# Mutating a minibinder against a Mut7-C RNAse domain-containing protein

The starting design is a 78-residue minibinder that rests three strands and nearby loops against a Mut7-C RNAse domain-containing protein from Nitrososphaerota.

Target sequence, possibly one domain of the protein: MALKAPSFLADAMLGSVARKLRIFGFDTLYIAHAHDDEILKMGIEQGRVILTADKELFKRVVKAGARGVLVSGASDLEDLVHILSKNGITSVDLDGIGSRCSVCNGLLEEKKPEQVKNGLPDKVAKMHREFYQCTVCNKVYWEGGHLRRIRALAKSVDSKLLLLGRTSATT

Starting design: GKLSEEPRFAFAEVEDERGRPIVFVDFYEKYRDGRLVERNVYVFSPALGRWVPLEEARRRFRELGLDRVLEAVERLVQ

The binder's F24, Y28, Y42 and F44 lie against target residues including V103, P121, M127 and K139, while its W51 sits among the target's L120, P121 and W142. All structures and binding outcomes here come from computation, not measurement. Each round mutates the template, meaning the best design so far.

## Round 1: F to L at position 24, F to E at 44, R to S at 50

Q: What follows from changing two strand aromatics and a loop arginine?

A: The modelled interface deteriorates. Both phenylalanines meet target K139 in the template, and R50 hydrogen-bonds to the target's N118 backbone. The variant has no reliable placement, and no single mutation can be blamed.

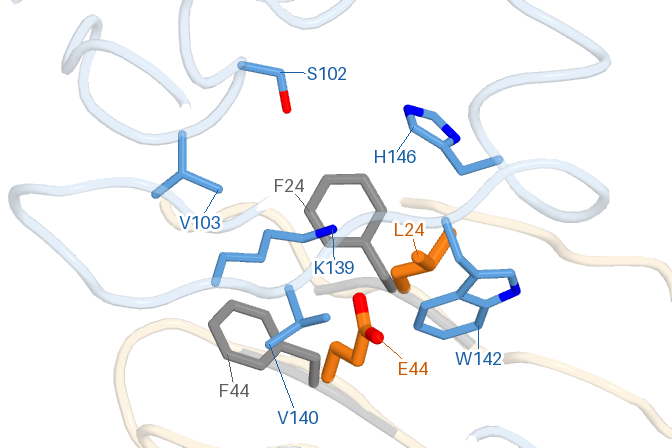
F to L at position 24 and F to E at 44, overlaid on the template's pose near target V103 and K139, with old side chains gray, new ones orange and target residues blue. Throughout, dashed lines are the polar contacts of just the one model drawn; the text goes by what most predictions agree on, which may be fewer bonds.

## Round 2: E to K at position 13, I to R at 22, W to K at 51

Q: How do positive charges fare at these strand and loop sites?

A: The modelled interface deteriorates, leaving the pose uncertain. The template's E13 forms a salt bridge with target R19, which I22 also touches, so repulsion is plausible. Losing W51's packing may also matter.

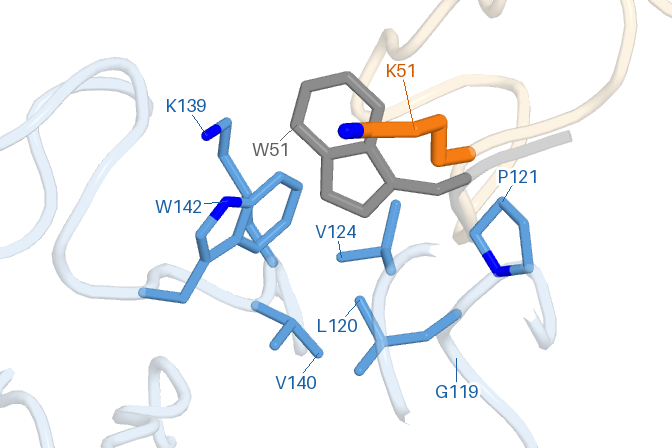
W to K at position 51, overlaid near target L120, P121 and W142.

## Round 3: F to Y at position 24, N to E at 40, W to F at 51

Q: What do two aromatic swaps and a strand glutamate do?

A: Together they make the modelled interface deteriorate. Glutamate could suit target K123, which N40 touches, while phenylalanine offers less surface than W51. Without a dependable pose, the cause stays open.

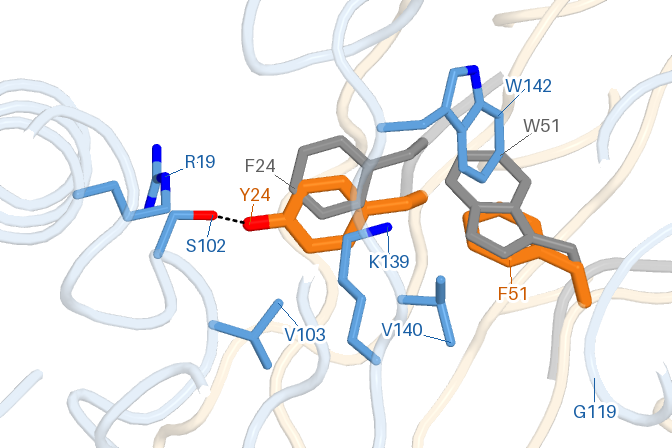
W to F at position 51 and F to Y at 24, near target V103 and W142.

## Round 4: F to V at position 44

Q: How does valine do on the third strand?

A: The modelled interface deteriorates, and no clear pose emerges. The template's F44 lies against target K139, and valine may be too short to cover that lysine's hydrocarbon stem.

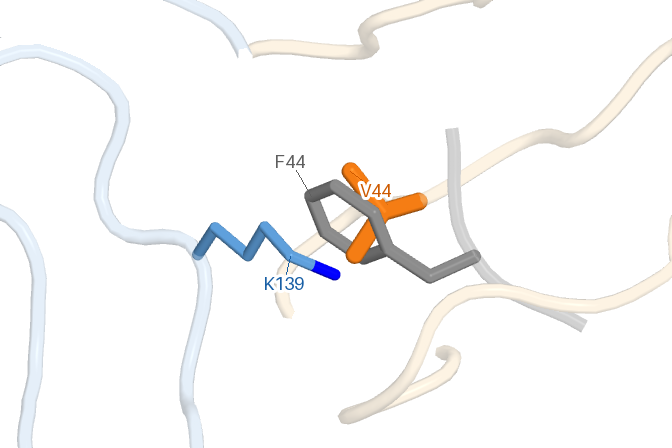
F to V at position 44, beside target K139.

## Round 5: G to K at position 19, F to Y at 44, W to F at 51

Q: What if a loop lysine accompanies two aromatic swaps?

A: The modelled interface deteriorates, with no trustworthy placement. In the template, G19's backbone hydrogen-bonds to target H33, and W51 to the target's V140 backbone. Phenylalanine lacks tryptophan's ring NH donor, one possible cause among several.

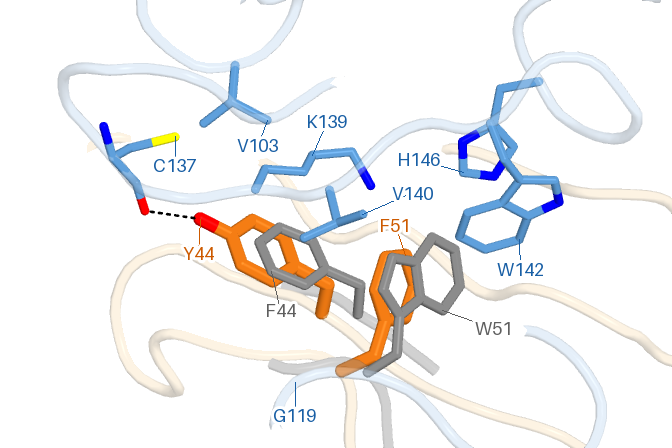
W to F at position 51 and F to Y at 44, near target K139 and V140.

## Round 6: Y to F at position 28

Q: What comes of removing a hydroxyl from the second strand?

A: Without it, the modelled interface deteriorates and the pose becomes doubtful. The binder's Y28 hydrogen-bonds to target H128 and W142, so its hydroxyl probably helps hold the starting arrangement.

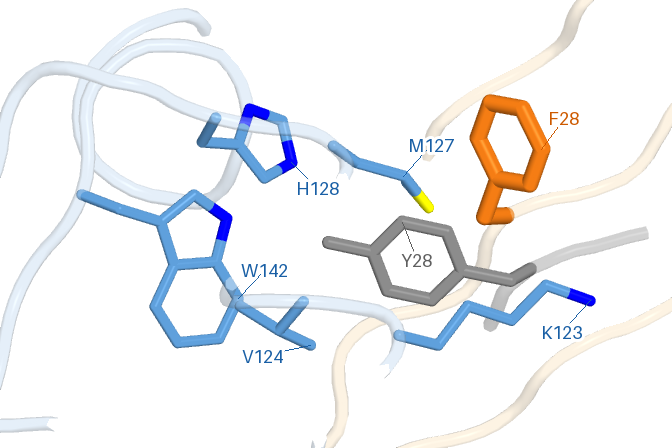
Y to F at position 28, near target M127, H128 and W142.

## Round 7: F to S at position 44

Q: How does a small polar residue fare here?

A: The modelled interface deteriorates, and the binder cannot be placed reliably. Like valine, serine probably cannot replace a ring's broad contact with target K139.

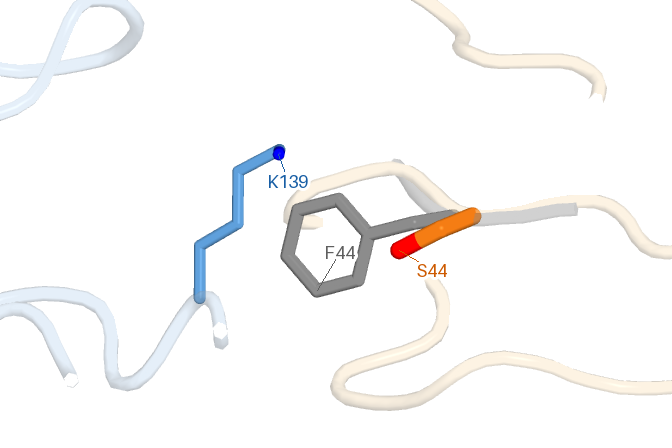
F to S at position 44, overlaid beside target K139.

## Round 8: F to Y at position 11

Q: What comes of adding a hydroxyl to the first strand?

A: The modelled interface improves greatly, and this becomes the template. Where F11 only grazes target K20, Y11 lies against target G145 and H146 and makes a hydrogen bond with R149 involving backbone.

The binder shifts: F9 trades target H146 for G144 and R148, while E13 and I22 stop packing against target R19. The gain may reflect this whole reseating.

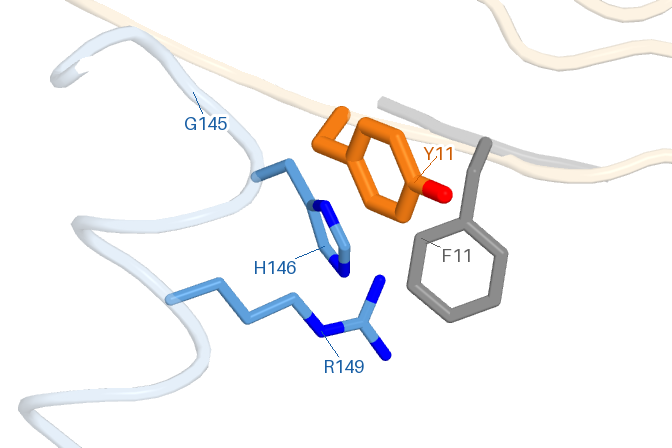
F to Y at position 11, with the old binder overlaid on the new pose, near target G145, H146 and R149.

## Round 9: E to V at position 15, G to R at 19, P to F at 21

Q: What happens when the first strand and the following loop change together?

A: The modelled interface deteriorates sharply, with no convincing pose. All three template residues engage target R19: E15 by salt bridge, G19 by backbone hydrogen bond and P21 by packing. Replacing glycine and proline may also reshape the loop.

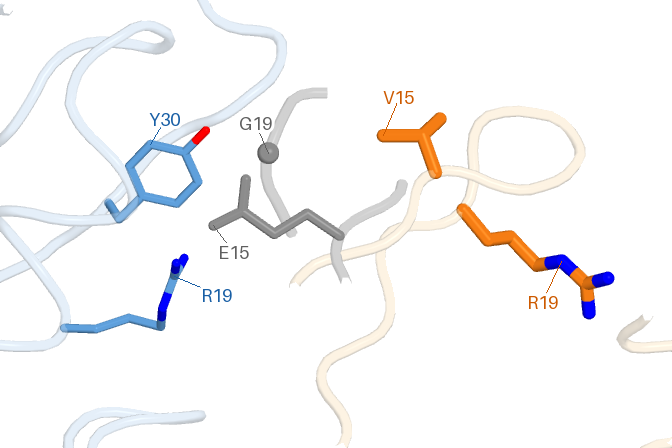
E to V at position 15 and G to R at 19, overlaid near target R19 and Y30.

## Round 10: Y to R at position 11

Q: How does arginine compare with tyrosine?

A: The modelled interface deteriorates greatly, and the placement is unresolved. Arginine gives up the ring lying on target G145 and H146, and may be repelled by target R149.

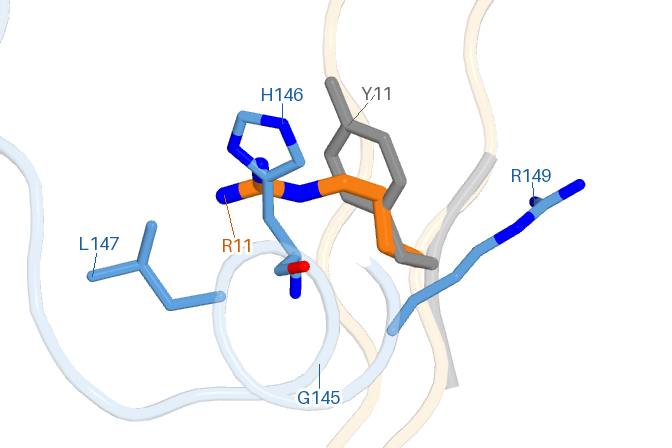
Y to R at position 11, overlaid near target G145, H146 and R149.

## Round 11: Y to T at position 11

Q: What about threonine, which also carries a hydroxyl?

A: With threonine, the modelled interface deteriorates. T11 makes no lasting contact and the binder shifts. Its Y28 regains the starting hydrogen bonds, but F9 leaves target R148 and E15 loses its salt bridge. Tyrosine's reach seems to matter alongside its hydroxyl.

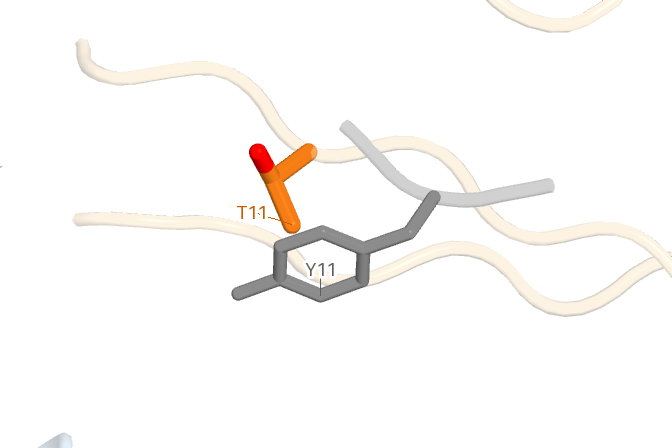
Y to T at position 11, with the old binder overlaid on the new pose and no target residue close enough to draw.

## Round 12: E to Q at position 15, D to S at 26, Y to E at 42

Q: What does redistributing negative charge across the strands do?

A: The modelled interface deteriorates markedly, leaving no credible pose. The template's D26 hydrogen-bonds to the backbone of target G145 and H146, E15 pairs with target R19, and Y42 covers target P121 and V124. Disturbing any of these could contribute.

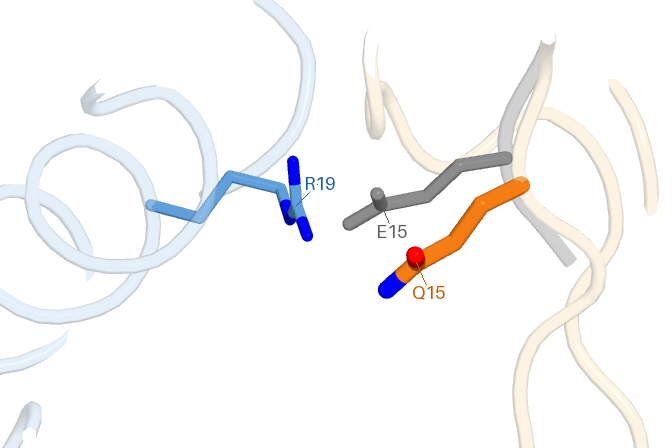
E to Q at position 15, overlaid beside target R19.

## Round 13: P to E at position 7, E to V at 15, F to Y at 44

Q: How do these first- and third-strand mutations fare?

A: The modelled interface improves, and all three carry forward. E7 brushes target M127, where P7 has no steady contact. V15 only skims target R19, giving up the salt bridge, and Y44 keeps a ring against target K139. These contacts do not explain the gain.

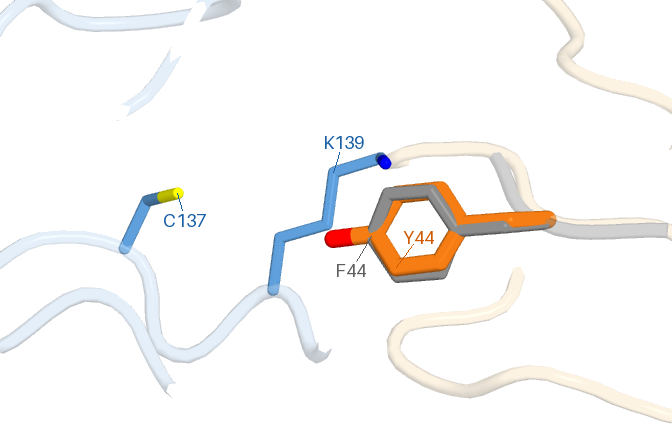
F to Y at position 44, near target C137 and K139.

## Round 14: P to F at position 46

Q: What happens when a loop proline becomes aromatic?

A: The modelled interface improves, giving a new template. P46 has no consistent partner, whereas F46 reaches target V103 and C137. This nonpolar packing apparently outweighs losing E13's salt bridge to target R19 and R18's backbone hydrogen bond to target Y30.

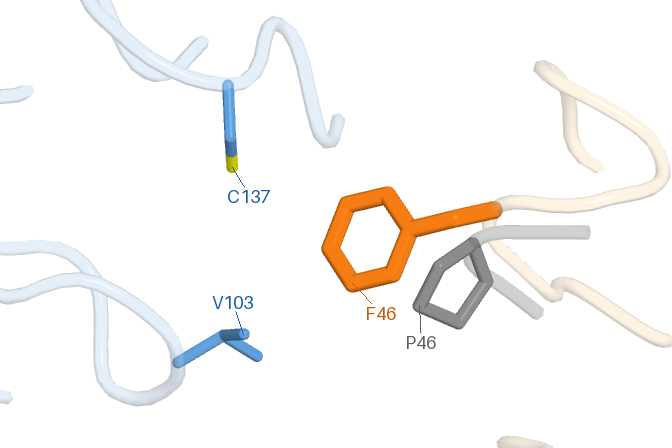
P to F at position 46, near target V103 and C137.

## Round 15: Y to E at position 42

Q: What does this third-strand mutation do alone?

A: The modelled interface deteriorates severely, with no reliable pose. The template's Y42 rests on target P121, K123 and V124. Glutamate could pair with the lysine, but probably suits the nonpolar proline and valine poorly.

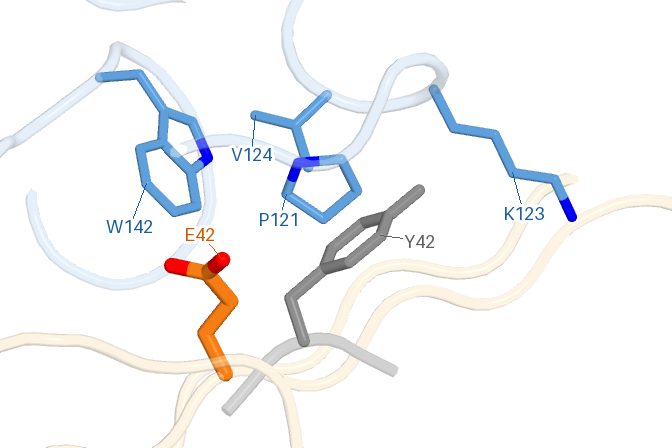
Y to E at position 42, near target P121, K123 and V124.

## What this target wants

The best design comes from round 14, and its modelled interface is confidently placed and greatly improved over the start. It carries P to E at position 7, F to Y at 11, E to V at 15, F to Y at 44 and P to F at 46.

Final design: GKLSEEERFAYAEVVDERGRPIVFVDFYEKYRDGRLVERNVYVYSFALGRWVPLEEARRRFRELGLDRVLEAVERLVQ

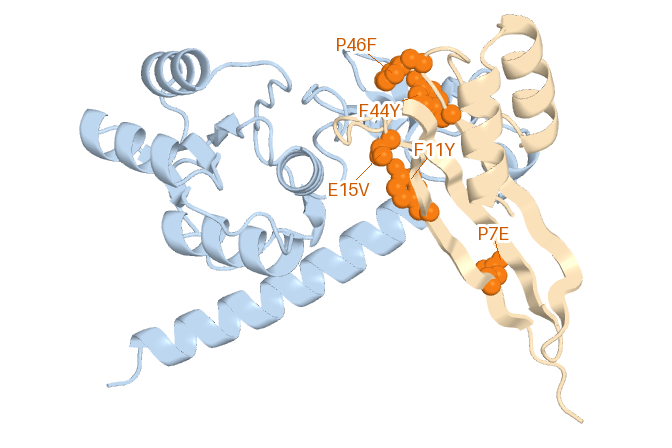
The final complex, with the target pale blue, the binder pale orange and mutated side chains as orange spheres.

The predictions favor a broad aromatic face. Single mutations support tyrosine at binder position 11 against target G145 and H146, tyrosine at 42 over target P121 and V124, a ring at 44 along target K139, and phenylalanine at 46 against target V103 and C137. Tyrosine is preferred to phenylalanine at 28, at least in the starting pose.

The predictions also favor keeping the binder's F24 and W51 for packing, D26 for hydrogen bonds to the target backbone, and G19 and P21 in their loop, though these change only in combinations. A salt bridge from position 15 appears dispensable. The choices to avoid are arginine or threonine at 11, glutamate at 42 and small side chains at 44.